Engineer: The target is ribosome-binding factor A from Granulibacter bethesdensis, and our antibody Fv starts at a site formed by a helix and neighbouring strands.

Target sequence: MSSRPPSSSGPAGIPKGAPSQRQLRVAEEIRHVLAGVFARQEFRDPELATTTFTINEVRISPDLKHATVFISRLGSSEIEPLLPNLKRVATYLRGEVAKVMRLRYAPELHFQPDSALEYAMHVDSLLRRPEVKRDLDE

Starting design: VH: QVQLVQSGAEVKKPGASVKVSCKASGYNFYDSIINWMRQAPGQGLEWMGWISGFYDAITYADKFQGRVTFTLDTSISTAYMELSRLRSDDTAVYYCARSDELSIPFEYWGQGTLVTVSS VL: DVVMTQSPLSLPVTLGQPASISCRSSQSLLSKYGLTFLHWYLQKPGQSPQLLIYLASNRASGVPDRFSGSGSGTDFTLKISRVEAEDVGVYYCMQSVQLPFTFGQGTKLEIK

Predicted complex (target, then binder):
């Protein structure tokens, strides 16, 4: 039996409005875990080990398989030069998230500069549709 | 580097359907928002809609609602656009373009797919 | 829908001279988050569009510094300080402040 219905009452893949409470809880827990890992500064990579990071926000996909991590560094230095270094440790960081959160499947982590948050909020607003009452339950 | 490679040109009769593929490489496909545009001969660009695996979301421009379907196959990093009940005024070059949800709209474009609809 | 209006629609230019393209939107492109969602593309003959300028004034990667974008609200300008032969093509502005995303009509730049 297919898990993707043909959508007999509307278009396939109705766009999601707001994230679910589960998505919000998981995202915030990931933020807390990562903040703790970065605060310990126990990376073998010398650039990561000597940098103070802030985990500003985490957003997670509806299927909980992908997390976007908005991150900044202390001081006036830009974060973009460190994004490759962060990518190289992403598997380690997924392991820390899975361990602390006891997840069967830890999300893939994608790091973005904190400066992209306003753009991300705009994209979110475009993907969310105003809630429209339907005659299904109301 | 991100690359988007589209399927080849197609010639269709009115009333038929066409399915254009857009294969991504050089990036995690799931994180992308794939946009579809078209350009009729001698005319400008027209946005048809977008699909995001990350947000599990699809939006079709109203003009195409009911005739167009976007799908993703993440196992082969490929997006698809299917347009049904083709008309002669659907003759155009169809483009996929990647928009990072977090930075730059339409930074990477496919090479385009010419779809010709003629009797 | 947000209507994007470009001028001029045809722009013949002498090599080495400056060029300027105007784009006007039917409503403000400033989002409530403080960003201006106006972008510029160049479509060279026989090619796909390529991004030149995003968020009104930021040059995309690999775009020469002779290209600059400015403007706010509803009025925007793309400038080329010194036109080169490779700049020939059709220039489009595009808004992403609201759906559907919409493009200007295009400005065809050609060397006279």
């Amino acid at each position: 039996m297919s898990s993707r219905p043909p959508s007999s009452s509307g278009p396939a893949g109705i766009p999601k409005g707001a994230p679910s409470q589960r998505q919000l809880r998981v995202a915030e827990e990931i933020r807390h875990v990562l903040a703790g890992v970065f605060a310990r500064q126990e990376f073998r990579d010398p650039e990561l080990a000597t940098t103070t990071f802030t985990i500003n926000e985490v957003r997670i996909s509806p299927d909980l398989k992908h997390a976007t991590v908005f991150i900044s560094r202390l001081g006036s230095s830009e974060i973009e030069p460190l994004l490759p270094n962060l990518k190289r440790v992403a598997t380690y960081l997924r392991g820390e998230v899975a361990k602390v959160m006891r997840l069967r499947y830890a999300p893939e982590l994608h790091f973005q500069p904190d400066s992209a948050l306003e753009y991300a909020m705009h994209v979110d607003s475009l993907l969310r549709r105003p809630e429209v009452k339907r005659d299904l339950d109301e | 580097q991100v690359q988007l490679v589209q399927s080849g040109a197609e010639v269709k009769k009115p009333g038929a359907s066409v399915k254009v593929s857009c294969k991504a490489s050089g990036y995690n496909f799931y994180d992308s928002i794939i946009n579809w545009m078209r350009q009729a001969p001698g005319q400008g660009l027209e946005w048809m809609g977008w699909i995001s695996g990350f947000y599990d979301a699809i939006t079709y421009a109203d003009k195409f609602q009911g005739r167009v379907t976007f799908t993703l196959d993440t196992s082969i990093s490929t997006a698809y656009m299917e347009l049904s009940r083709l008309r002669s005024d659907d003759t155009a070059v169809y483009y996929c373009a990647r928009s990072d949800e977090l930075s730059i709209p339409f930074e990477y474009w496919g090479q385009g797919t010419l779809v010709t609809v003629s009797s | 829908d947000v209507v994007m209006t470009q001028s001029p629609l045809s722009l013949p230019v002498t090599l080495g001279q400056p060029a300027s393209i105007s784009c006007r939107s039917s409503q403000s492109l400033l989002s409530k988050y403080g960003l201006t969602f106006l972008h510029w593309y160049l479509q060279k003959p026989g090619q796909s569009p390529q991004l030149l300028i995003y968020l009104a004034s930021n040059r995309a990667s690999g775009v020469p510094d002779r290209f600059s974008g400015s403007g706010s609200g509803t009025d925007f300008t793309l400038k080329i300080s010194r036109v080169e032969a490779e700049d020939v093509g059709v220039y489009y502005c595009m808004q992403s402040v609201q759906l559907p995303f919409t493009f200007g009509q295009g400005t065809k730049l050609e060397i006279k």

How does the antibody sit?

Analyst: Every structure and binding outcome here is a prediction, with nothing measured. With each chain numbered sequentially, the light chain lies along the target helix from E118 to L126. The heavy chain shares that helix and reaches the target strands around H66, T68, F70 and H110.

Engineer: What does the first round, heavy-chain E101Y, do?

Analyst: Predicted affinity increases, making this the baseline. The glutamate in CDR-H3 only grazes target Y119, A120 and V123, whereas tyrosine hydrogen-bonds to target T68 as the pose shifts. A neutral ring probably suits these largely nonpolar surroundings better than a charge.

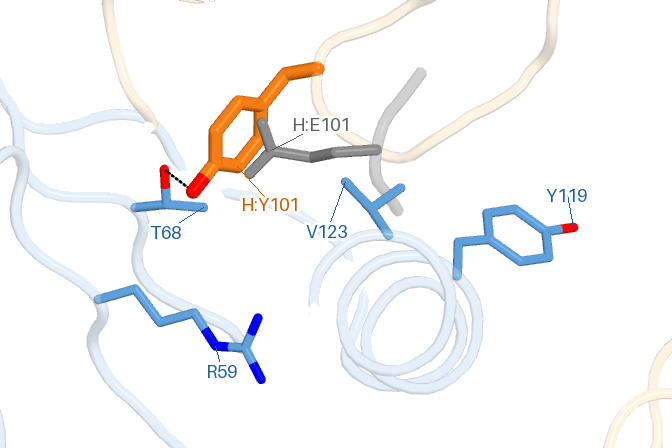
Heavy-chain E101Y, with the old side chain gray, the new one orange, and target R59, T68, Y119 and V123 blue. Each close-up shows one of several predicted models, with close polar atoms joined by dashes; a bond that most other predictions lack is treated as absent in the text.

Engineer: What about heavy-chain Y30F/G53Y/L102F?

Analyst: It ranks better and is carried forward. Heavy-chain F30 keeps the contact with target H66 but lets go of target D63, which now hydrogen-bonds to heavy-chain Y53, where glycine offered little. Heavy-chain F102 adds target T68 and A120 to the leucine's contacts with F70 and Q112. The new rings plausibly fill space, though no single substitution can take the credit.

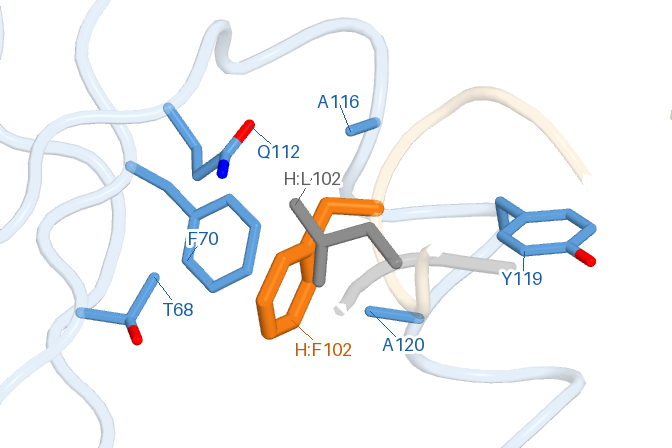
Heavy-chain L102F beside target T68, F70, Q112 and A120.

Engineer: How does heavy-chain D56G/Y101I/F102L fare?

Analyst: It ranks about the same, so the baseline stays. Heavy-chain positions 56 and 101 lose backbone hydrogen bonds to target K16 and A120, respectively. Heavy-chain I101 meets target T68, and the leucine at 102 covers less than phenylalanine does. New heavy-chain contacts with target loop residues I14 and P15 may compensate.

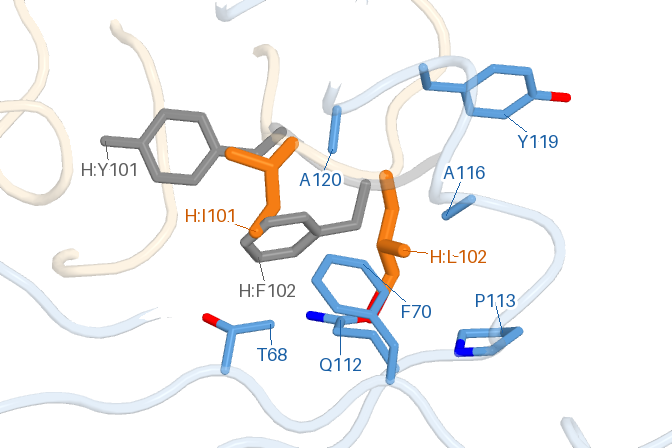
Heavy-chain F102L and Y101I with target T68, F70, Q112 and A116.

Engineer: And heavy-chain Y53P/D56G/Y101I?

Analyst: Predicted affinity decreases sharply, and the set is dropped. No reliable pose emerges, so the new contacts are unknown. The previous round tolerates the other two substitutions, which casts suspicion on heavy-chain Y53P. Proline cannot supply the tyrosine's hydrogen bond to target D63 and may distort CDR-H2.

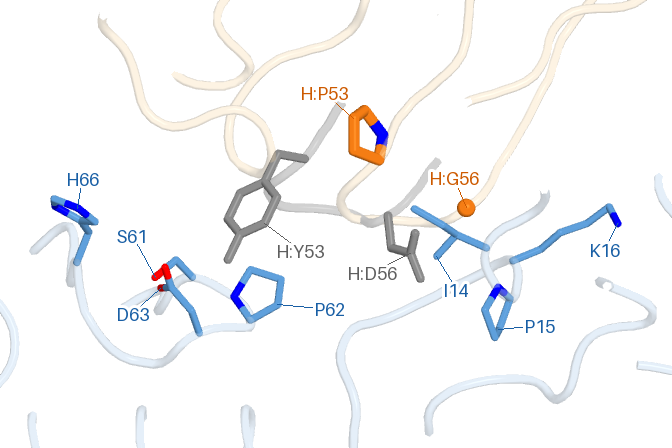
Heavy-chain D56G and Y53P with target K16, P62, D63 and H66.

Engineer: What comes of heavy-chain N28Y/D31Y/F102V?

Analyst: It ranks slightly worse and is not kept. Heavy-chain Y28 loses the asparagine's hydrogen bond to target H110. Heavy-chain Y31 takes over that partner but gives up the aspartate's bond to target T68. The smaller heavy-chain V102 also leaves target T68 and A120, so thinner coverage there may contribute.

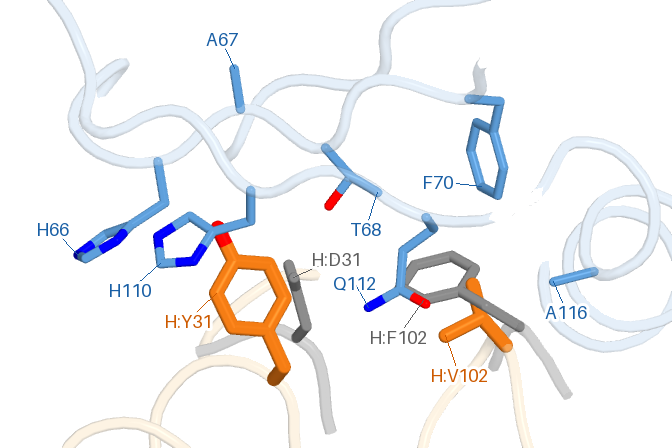
Heavy-chain F102V and D31Y near target T68, F70, H110 and Q112.

Engineer: Suppose we combine heavy-chain Y101F/S103M with light-chain V97Q?

Analyst: Predicted affinity is essentially unchanged, and the baseline stands. Heavy-chain F101 rests against target T68, F70 and A120, and the methionine reaches target A116 and Y119 more fully than serine. Against that, heavy-chain Y55 loses its hydrogen bond to target D124. Light-chain Q97 keeps the bond to target H122, which uses the antibody's backbone.

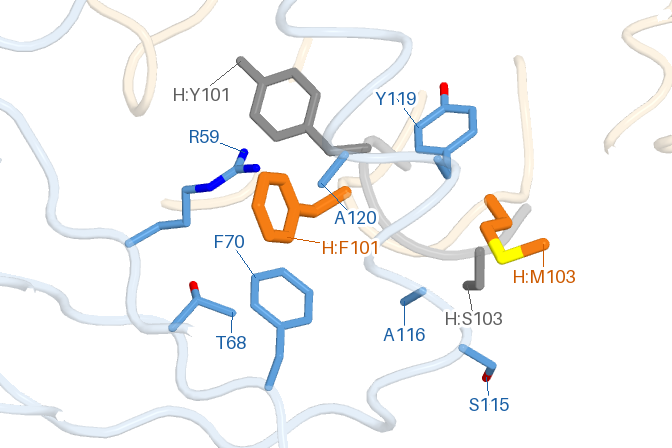
Heavy-chain Y101F and S103M with target T68, F70, A116 and Y119.

Engineer: Where does heavy-chain D31L/Y101L/F102K land?

Analyst: It ranks level with the baseline and is set aside. Heavy-chain L31 trades a hydrogen bond to target T68 for contact with H110, while heavy-chain L101 touches target T68 in place of A120 and V123. Of the phenylalanine's partners, heavy-chain K102 retains only target Q112. The contacts do not clearly explain why these losses cost so little.

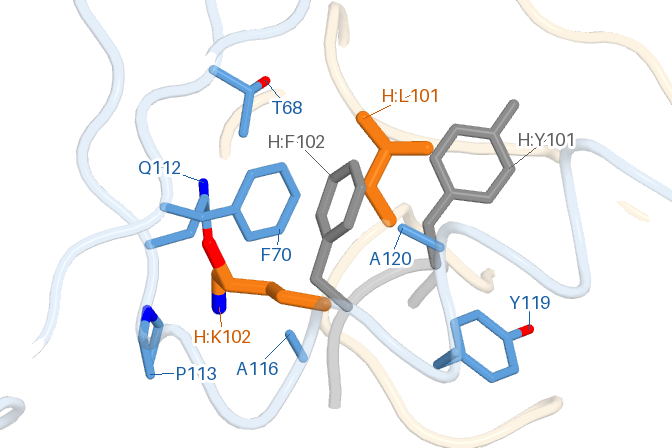
Heavy-chain F102K and Y101L beside target T68, F70, Q112 and A120.

Engineer: What about heavy-chain D31L/D56G with light-chain S96T?

Analyst: This is predicted to improve binding and becomes the baseline. Heavy-chain L31 again exchanges target T68 for H110, and light-chain T96 preserves the backbone bond to target H122. Heavy-chain G56 gives up the bond to target K16, while heavy-chain I51 and Y53 settle against target I14 and P15. Glycine may make room for that loop, but both heavy-chain substitutions also occur in neutral rounds, so the gain belongs to the combination.

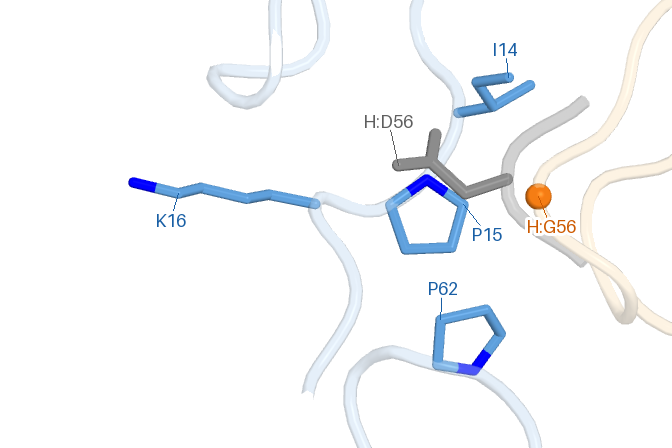
Heavy-chain D56G with target I14, P15, K16 and P62.

Engineer: How about heavy-chain F102N/P105Y with light-chain Y33L?

Analyst: The ranking hardly moves, so nothing is adopted. Heavy-chain N102 turns a contact with target Q112 into a hydrogen bond, heavy-chain Y105 finds no lasting partner, and light-chain L33 loses the tyrosine's contact with target H122. The pose shifts, and gains along the target helix may offset losses at its I14 and P15.

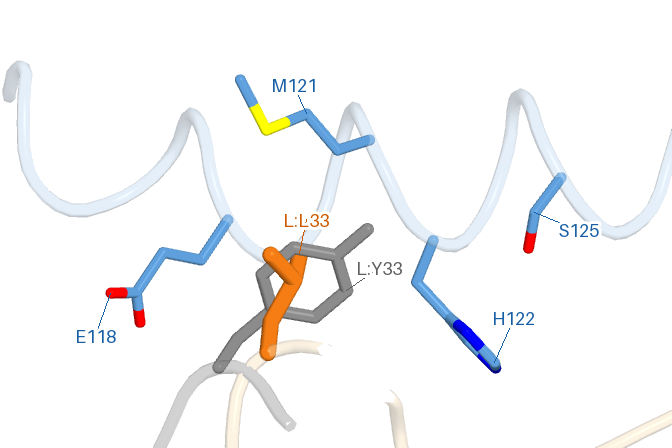
Light-chain Y33L beside target E118, M121 and H122.

Engineer: What happens with heavy-chain I51W/F102L/S103L?

Analyst: It ranks far worse and is discarded. Heavy-chain W51 loses the isoleucine's hold on target I14, and nearby contacts with target P15 and H66 vanish. Heavy-chain L102 actually adds target F70 and A116, while heavy-chain L103, like serine, only brushes target Y119. The likeliest inference is that bulky tryptophan disturbs CDR-H2, though it is not tested alone.

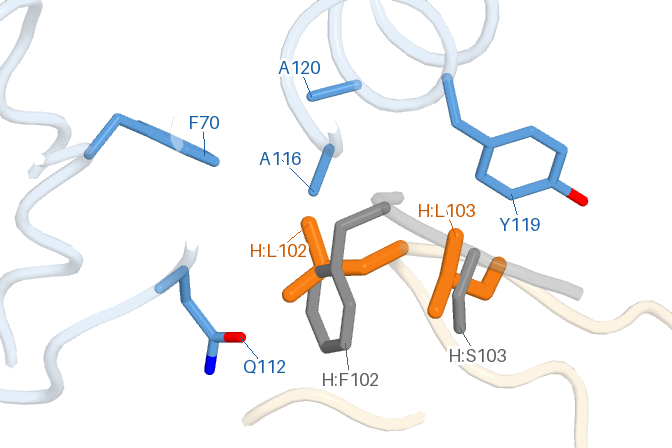
Heavy-chain F102L and S103L with target F70, Q112, A116 and Y119.

Engineer: And heavy-chain G56Y/F102Y/P105F?

Analyst: Predicted affinity holds steady, as does the baseline. Heavy-chain Y56 spreads over the target loop and bonds to its P11 backbone, heavy-chain Y102 hydrogen-bonds to target T68, and heavy-chain F105 leans on target Y119. Each touches more than its predecessor, but the pose shifts and other CDR-H2 residues lose target I14, P15 and H66. The added bulk seems merely to exchange contacts.

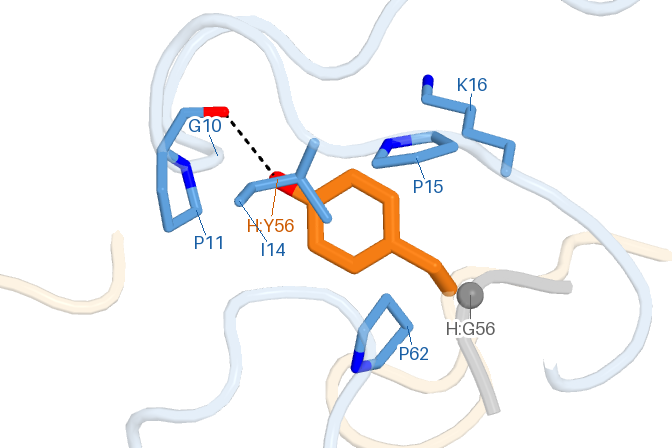
Heavy-chain G56Y with target G10, P11, I14, K16 and P62.

Engineer: What does heavy-chain D100F with light-chain Y33R/L35N give?

Analyst: Predicted affinity increases, and all three substitutions join the baseline. The contacts do not explain it well. Heavy-chain F100 has no stable target partner, light-chain R33 keeps target E118 and M121 but loses H122, and light-chain N35 largely withdraws from target E118 and Y119. Placing arginine near acidic target E118 while removing an aspartate may improve the charge balance, but that is conjecture.

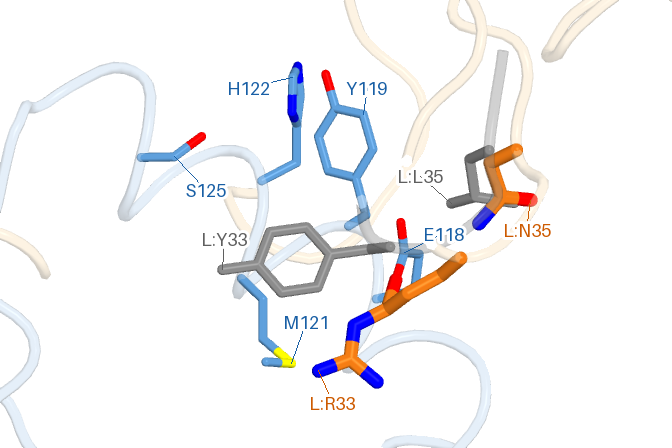
Light-chain Y33R and L35N near target E118, Y119, M121 and H122.

Engineer: How does heavy-chain A57M/Y101W with light-chain Q98K do?

Analyst: It is predicted to impair binding, so we keep the baseline. Heavy-chain W101 sits by target F111 and Q112, abandoning the tyrosine's hydrogen bond to target T68 and contacts with F70 and A120. Tryptophan may be too large for that niche. Heavy-chain M57 adds target R128 and light-chain K98 stays peripheral, but neither can be cleared of blame.

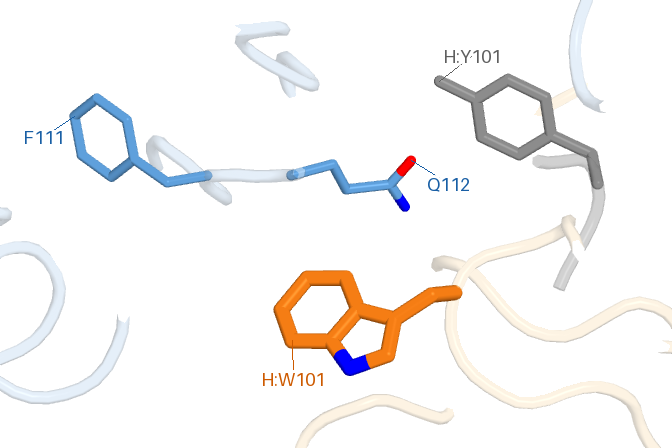
Heavy-chain Y101W with target F111 and Q112, the old binder overlaid on the new pose.

Engineer: What about heavy-chain Y53P/P105S/E107A?

Analyst: It ranks far worse and is rejected. Heavy-chain P53 loses target P15, H66 and the hydrogen bond to D63, and its neighbours shed contacts as the pose moves. Heavy-chain positions 105 and 107 have no consistent target contact before or after. Indirect effects remain possible, but both rounds with proline at heavy-chain 53 fall steeply.

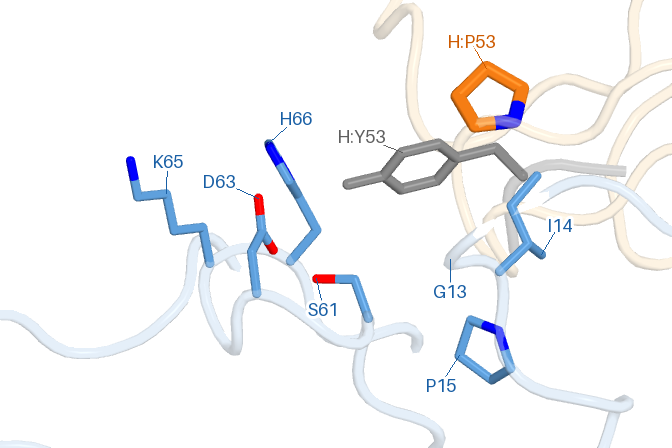
Heavy-chain Y53P with target P15, D63 and H66.

Engineer: Which design is best overall?

Analyst: The baseline from round twelve, carrying heavy-chain Y30F/D31L/G53Y/D56G/D100F/E101Y/L102F and light-chain Y33R/L35N/S96T. It ranks far better than the start, and its interface is predicted with confidence.

Final design: VH: QVQLVQSGAEVKKPGASVKVSCKASGYNFFLSIINWMRQAPGQGLEWMGWISYFYGAITYADKFQGRVTFTLDTSISTAYMELSRLRSDDTAVYYCARSFYFSIPFEYWGQGTLVTVSS VL: DVVMTQSPLSLPVTLGQPASISCRSSQSLLSKRGNTFLHWYLQKPGQSPQLLIYLASNRASGVPDRFSGSGSGTDFTLKISRVEAEDVGVYYCMQTVQLPFTFGQGTKLEIK

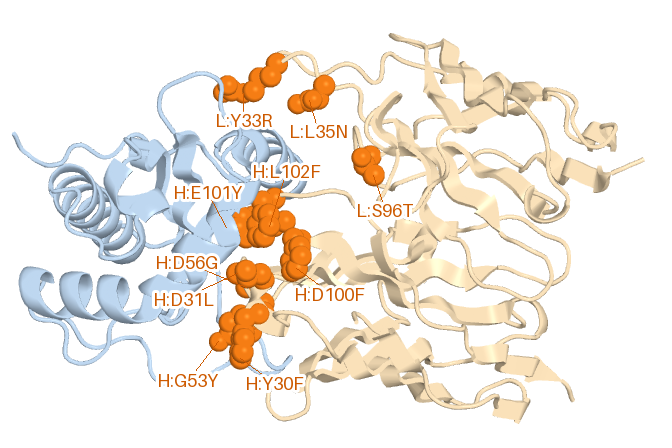
The whole final complex, with the target pale blue, the binder pale orange and side chains that differ from the start as orange spheres.

Engineer: So what does this target want from a binder?

Analyst: The predictions favor aromatic side chains against the target strands. Heavy-chain Y101, the only substitution tested alone, meets target T68, F70 and A120, and phenylalanine, leucine or isoleucine can be tolerated there in combinations. Heavy-chain F102 covers target F70 and Q112, though that position accepts varied chemistry. Heavy-chain N28 and L31 give target H110 a hydrogen bond and a nonpolar neighbour.

In CDR-H2, they favor heavy-chain I51 against target I14, heavy-chain Y53 bonded to target D63, heavy-chain F54 over target I60 and H66, and heavy-chain Y55 bonded to target R59 and D124. Along the helix, target L126 is covered by hydrophobic heavy-chain W50 and light-chain L99 and F101. Light-chain F37 meets target Y119 and H122, and light-chain R33 lies beside target E118.

The predictions argue against glutamate at heavy-chain 101 and, from combined substitutions, against proline at heavy-chain 53 and tryptophan at heavy-chain 51 or 101. They favor preserving the CDR-H2 fit over adding bulk simply to touch more of the target.